User: What chemical problem does the purine-binding chemotaxis protein CheW from Halobacteroidaceae pose for a 94-residue minibinder?

Target: MGTMNQFIVFKLASEEFGVEINKVQEILKPQPVTKLPQAAGFIEGITNLRGDIITIIDLRKRLDFPLNDQGEDRILVVKINDIDVGFVVDDASEVIRIEEEQIAAPKKGIAGIKTEYLEGIAKLKERLIIILDLDKILSTEDQIKIEEIAENHQ

Starting binder: HLSKEERERLKLKKKLEDFVDSARISFILITDKHQYIMEKGDKKELKKLKKFLRKYAKHVKENKQKIIDLGEFPQSVIDFLQEAIDVYEEFLKQ

Co-folded model of the target and the binder:
Amino acid sequence: MGTMNQFIVFKLASEEFGVEINKVQEILKPQPVTKLPQAAGFIEGITNLRGDIITIIDLRKRLDFPLNDQGEDRILVVKINDIDVGFVVDDASEVIRIEEEQIAAPKKGIAGIKTEYLEGIAKLKERLIIILDLDKILSTEDQIKIEEIAENHQ
Amino acid sequence: HLSKEERERLKLKKKLEDFVDSARISFILITDKHQYIMEKGDKKELKKLKKFLRKYAKHVKENKQKIIDLGEFPQSVIDFLQEAIDVYEEFLKQ
């Protein structure tokens, strides 16, 4: 049970997304990654973050959003089932409070994203923020592969 | 025509500029997260935050020293990093 009313807002293409603040450990500017040629296309590689090997995943590729090489990318460092993962997004610079009453249950997928990846849709005065469940974006198979990558590159 | 030493200095400066930008955003994240944890009395989340902060605060201290040694950053940056360190160390005592 996390803090349900504070969210990190980030962007993929023209869409705004939110993730619970308790899921995010830190936000980084892009840094060099060690490429893994045989990994899935959405796995950018690995990086050493203060002694820990972190797998870097391009969330735009994972969710089939266009890549924007002209924006200021950010990396959201997230803990998923005791695994630290870095998600590359187009922008992430805002923390906002969203009350549970402002969050509606998703009826169908939004922006081509499967309903199972959504915690809800926040409707603010002039904004619509798609709240993601990052625990569900990576399948069990993906999480096993990511854990193996981290162990093999210690 | 930059020397090898000048190229390495510029690379370090850029790396430290990126660190400062990340540190400012992370300071907001960490302080808001701590406040919410304390309001809820969530001891499990406090323990997780403290585990992260033991490594992260050390990282901030190391980069603050590099920023001081380089001598190319405003005093306000150094002051911010010291404030962040003080706040994180206070969180670790709780």

Expert: The site consists largely of strands and loops that mix hydrophobic, polar and charged side chains. A binder must cover the greasy parts without stranding polar groups that give up their water. All structures and outcomes here come from structure prediction, with no binding measured.

User: Take L29E, in the binder's first helix. The starting design has no reliable pose, so Leu29 has no known partners. Claim: this variant and the start have about equal predicted affinity. True or false?

Expert: False; the variant is predicted to bind worse. Its placement is also uncertain, so contacts cannot say why. The start remains the current lead.

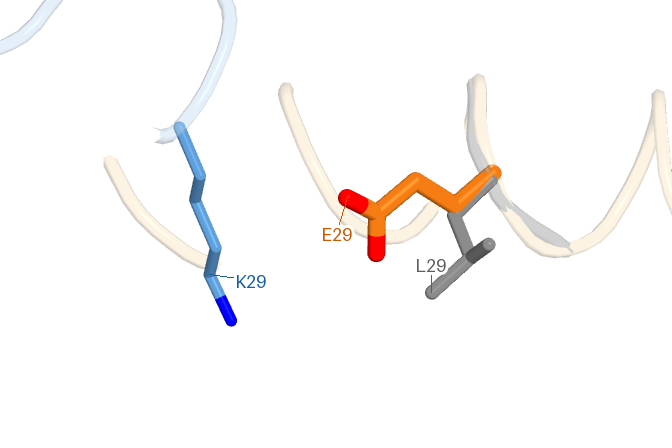
L29E near target Lys29, with the old binder overlaid on the new pose, the old side chain gray, the new one orange and target residues blue. Only one of the repeated predictions is pictured each time, with dashes for its possible hydrogen bonds; the text goes by what most predictions agree on, which may be fewer bonds.

User: Binder Phe52, in the second helix, likewise has no assignable contacts. Does F52D reduce predicted binding?

Expert: Yes, it reduces it, and the pose stays unresolved. Trading an aromatic ring for a small charged group may cost packing, within the binder or against the target.

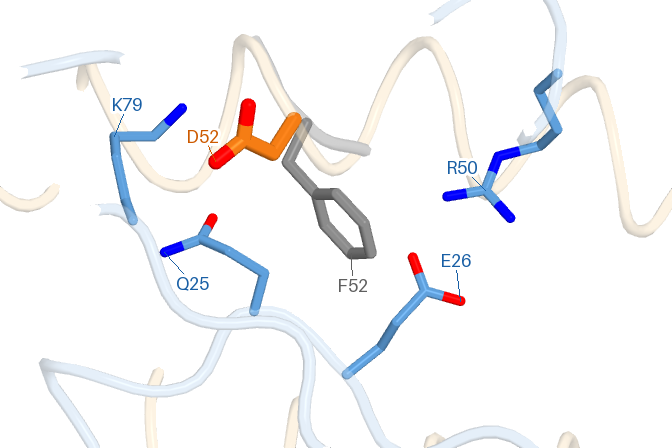
F52D with target Gln25, Glu26, Arg50 and Lys79.

User: Would L29Q, a neutral replacement for the same unplaced leucine, help or hurt the modelled interaction?

Expert: Hurt, again without a trustworthy pose. Since glutamate and glutamine both lose, the position may need a hydrophobic side chain.

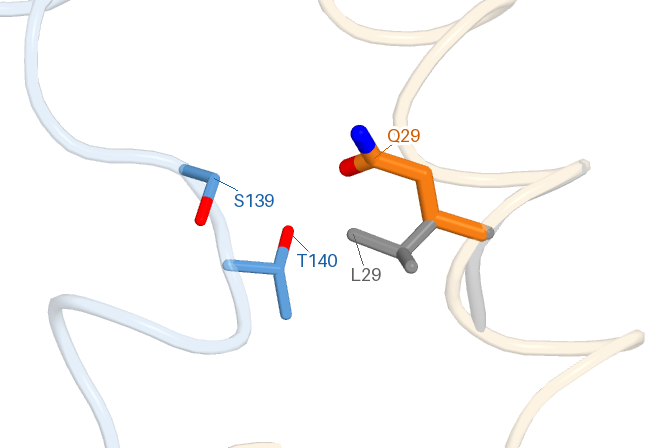
L29Q near target Ser139 and Thr140, with the old binder overlaid on the new pose.

User: Binder Tyr36, in the first helix, has no defined partners yet. Is predicted complex formation favoured or disfavoured by Y36H?

Expert: Disfavoured. Histidine is smaller and more polar, but no dependable pose links that to the result.

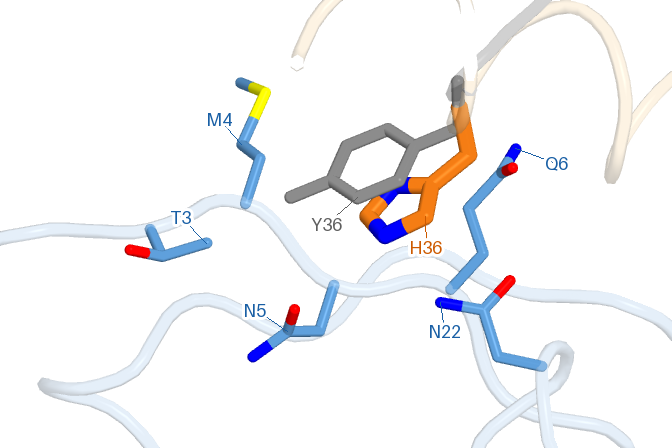
Y36H with target Thr3, Met4, Asn5, Gln6 and Asn22.

User: Describe the change in predicted affinity from Y56W, at a second-helix tyrosine whose contacts are also unknown.

Expert: Predicted affinity falls. The binder still has no settled position, leaving the cost of the larger ring unexplained.

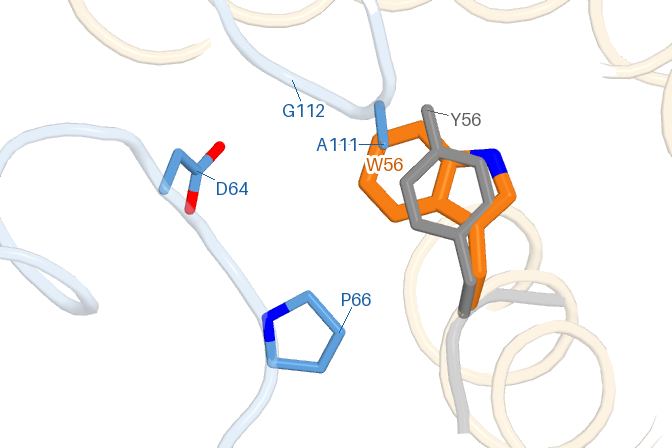
Y56W near target Asp64, Pro66, Ala111 and Gly112, with the old binder overlaid on the new pose.

User: I28K replaces a first-helix isoleucine with no established contacts. Is it true that variant and current lead are expected to bind about equally?

Expert: False; the variant is expected to bind better and becomes the current lead. A pose emerges in which binder Lys28 grazes target Val95. So light a touch hardly explains the gain; perhaps removing a hydrophobic side chain discourages competing orientations.

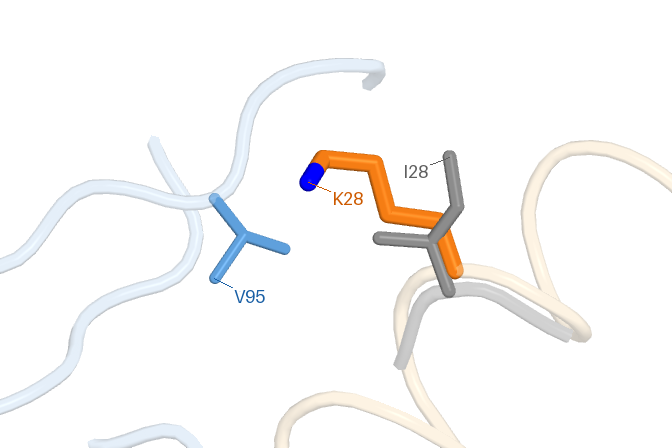
I28K with target Val95.

User: Binder Ser26, in the same helix, hydrogen bonds to the backbone of target Ile27. Does S26N reduce predicted binding?

Expert: No, it increases it, and the substitution is kept. Asparagine retains that bond and also packs against target Glu26 and Ile27, probably fitting the strand more closely. Elsewhere, binder Lys14 no longer sits near the like-charged target Lys29, though binder Leu29 loses contact with target Val24.

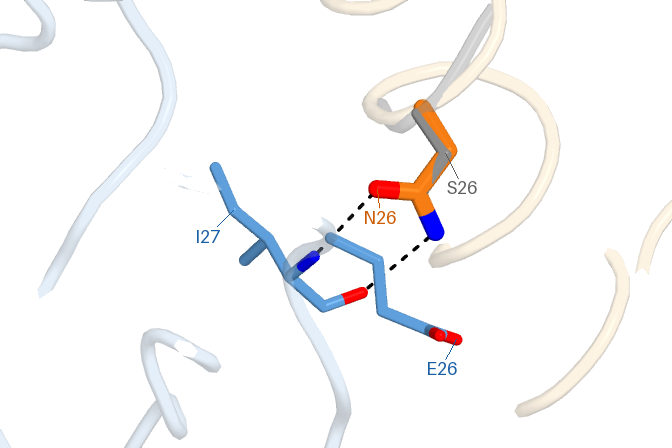
S26N with target Glu26 and Ile27.

User: Binder Asp18, earlier in that helix, rests against target Lys29. Would D18W help or hurt in the prediction?

Expert: Hurt, although contacts are added. Tryptophan reaches target Lys29 and Pro32, binder Asp21 forms a salt bridge with that lysine, and binder Ile25 meets target Arg74. These do not explain the loss, but an acid may suit the lysine's neighbourhood better than a bulky ring.

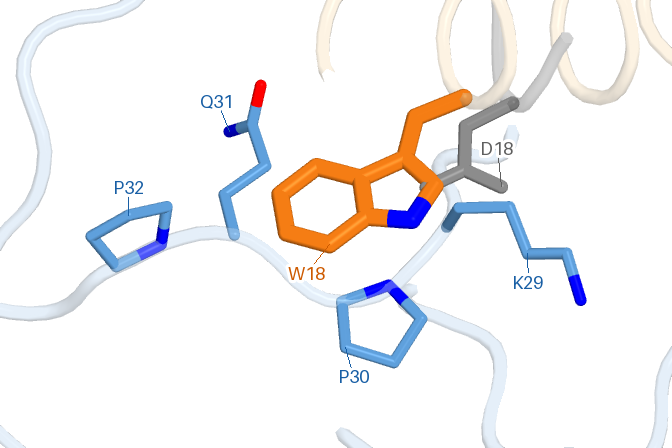
D18W with target Lys29, Pro30, Gln31 and Pro32.

User: Binder Tyr36 now hydrogen bonds to target Asn5 and lies against Asn22. Does the model favour or disfavour the complex with Y36F?

Expert: Neither; predicted formation is essentially unaffected, and tyrosine stays. Phenylalanine packs against target Asn5 without the hydrogen bond, suggesting the hydroxyl contributes little.

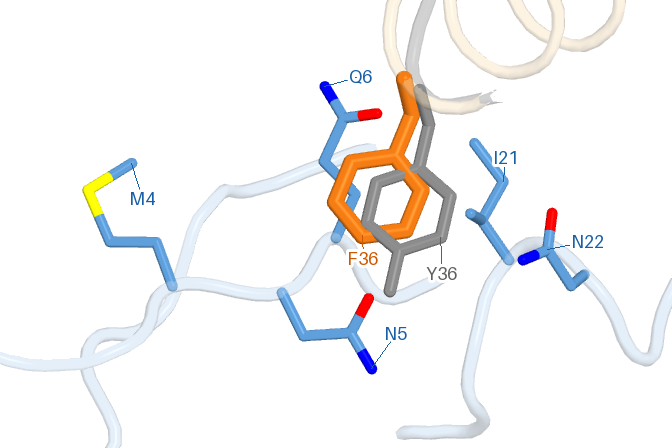
Y36F with target Met4, Asn5, Gln6, Ile21 and Asn22.

User: Binder Asp32, in the first helix, sits against target Val95. How does predicted affinity change with D32S?

Expert: It rises, making this variant the current lead. Serine hydrogen bonds to target Gln6. Binder Leu29 regains target Val24 and binder Tyr56 meets target Glu26, while the salt bridge from binder Glu39 to target Arg97 disappears. A small neutral group is probably easier than a carboxylate to accommodate beside valine.

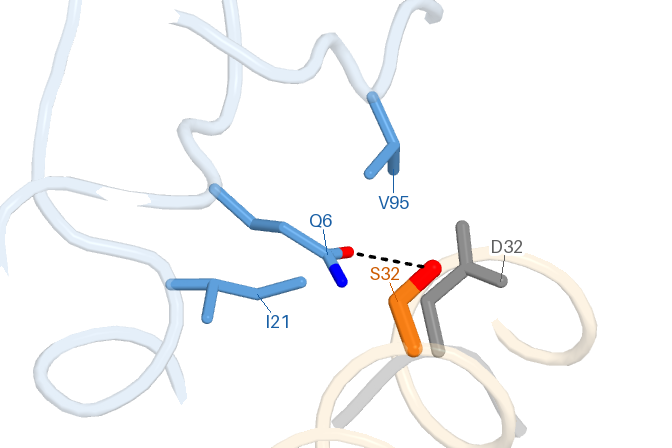
D32S with target Gln6, Ile21 and Val95.

User: Neighbouring binder Lys33 packs against target Ile21 and hydrogen bonds to the backbone of Val24. Claim: K33I leaves predicted binding about the same. True or false?

Expert: False; the variant is predicted to bind far worse. Isoleucine still touches target Ile21, but the backbone bond is gone, and binder Tyr36 loses target Asn22. Lysine probably does two jobs, packing with its carbon chain and donating a hydrogen bond at its tip.

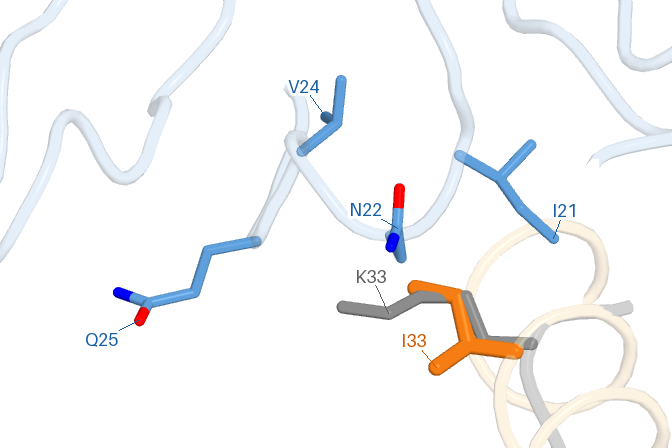
K33I with target Ile21, Asn22, Val24 and Gln25.

User: Binder Asn26 contacts target Glu26 and Ile27, bonding to the latter's backbone. Does N26K reduce modelled binding?

Expert: Yes, sharply, and the binder adopts a different pose. There the lysine bonds to the backbone of target Leu63 and Asp64 and packs against Leu63 and Phe65. Its long, charged side chain probably cannot fit where the short amide does.

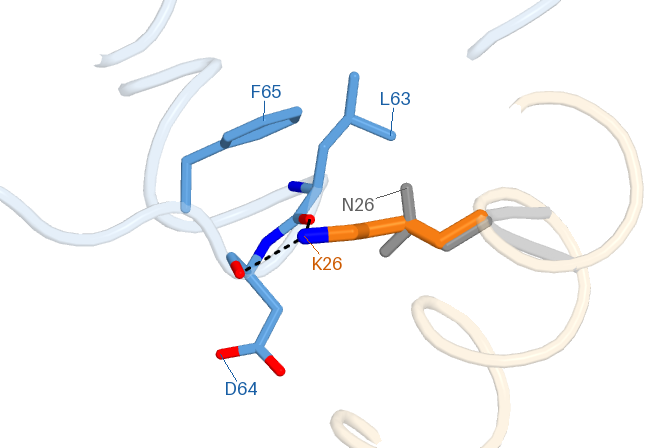
N26K near target Leu63, Asp64 and Phe65, with the old binder overlaid on the new pose.

User: Would N26S, returning that same strand-bound asparagine to serine, help or hurt the predicted interaction?

Expert: Hurt, so asparagine stays. Serine keeps the backbone bond but not the packing. Binder Ser22 gains target Leu28, while binder Ile25 loses target Ser93 and binder Tyr56 loses target Glu26. This supports the inference that the position needs both a hydrogen bond and a snug fit.

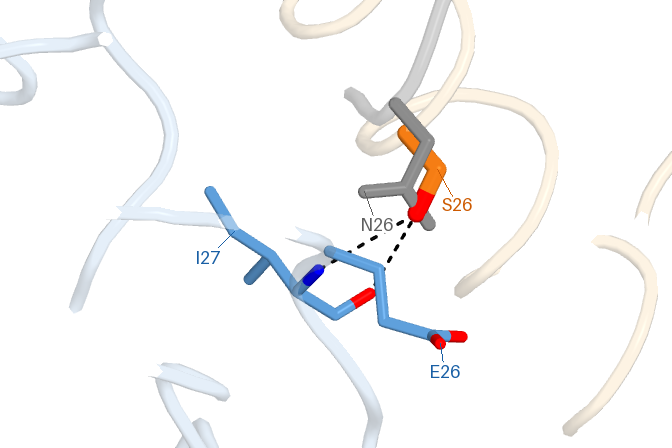
N26S with target Glu26 and Ile27.

User: Binder Ile37, in the first helix, makes no consistent target contact. Is complex formation predicted to be favoured or disfavoured by I37Q?

Expert: Favoured, and the substitution is carried forward. Glutamine hydrogen bonds to target Asn22. Binder Leu29 also gains target Ile27, and binder Tyr36 packs against target Asn5 and Gln6. The new amide pairing may seat this stretch of helix more firmly.

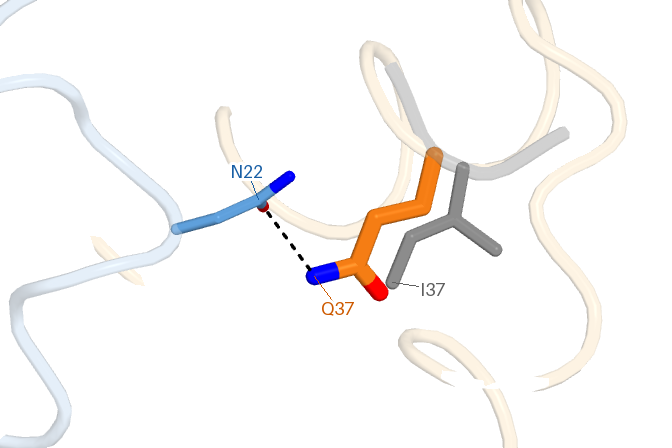
I37Q with target Asn22.

User: Binder Tyr36 now touches target Asn5, Gln6, Ile21 and Asn22, still hydrogen bonding to Asn5. Describe the change in predicted affinity from Y36M.

Expert: Predicted affinity holds steady, and the current lead is unchanged. Methionine contacts only target Gln6 and Ile21, and binder Leu29 loses target Ile27. With phenylalanine also tolerated and histidine disfavoured in the starting design, nonpolar bulk may matter more here than a ring or hydroxyl.

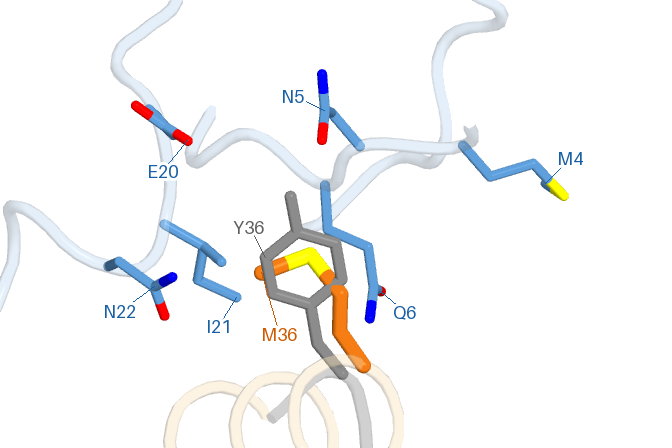
Y36M with target Met4, Asn5, Gln6, Glu20, Ile21 and Asn22.

User: Which design is best overall?

Expert: The one carrying S26N, I28K, D32S and I37Q. It is predicted to bind far better than the start, with a confidently modelled interface.

Final binder: HLSKEERERLKLKKKLEDFVDSARINFKLITSKHQYQMEKGDKKELKKLKKFLRKYAKHVKENKQKIIDLGEFPQSVIDFLQEAIDVYEEFLKQ

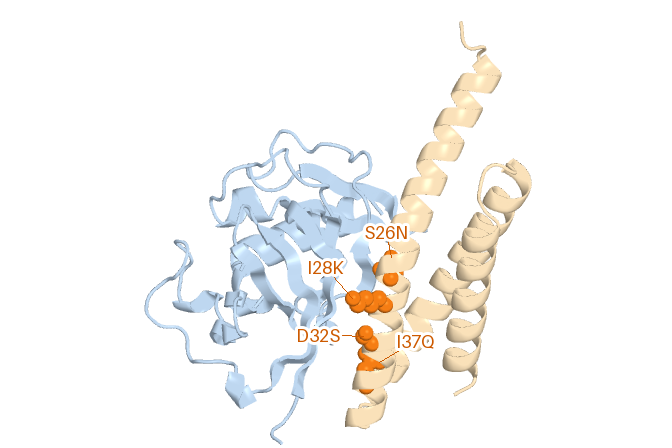
The whole final complex, with the target pale blue, the binder pale orange and side chains that differ from the start as orange spheres.

User: What does this target want from a binder?

Expert: The predictions favour a helix that covers a hydrophobic patch and hydrogen bonds to the backbone beside it. Binder Leu29 lies at the centre, against target Ile8, Ile21, Val24, Glu26 and Ile27. Flanking it, binder Asn26 supplies a compact amide for the backbone of target Ile27, and binder Lys33 a long donor for that of target Val24.

Near target Val95, they prefer lysine at binder position 28 and small, neutral serine at 32, which in the final model packs against that valine. Position 36 accepts a sizeable, mostly nonpolar side chain, and 37 suits an amide that pairs with target Asn22. The second helix adds packing, with binder Phe52 and Tyr56 against target Glu26. Binder Asp21 forms a salt bridge with target Arg74, though its contribution is untested.

The predictions argue most strongly against lysine at binder position 26 and isoleucine at 33. They also disfavour tryptophan at 18 and, on evidence from uncertain poses, polar replacements at 29, histidine at 36, aspartate at 52 and tryptophan at 56.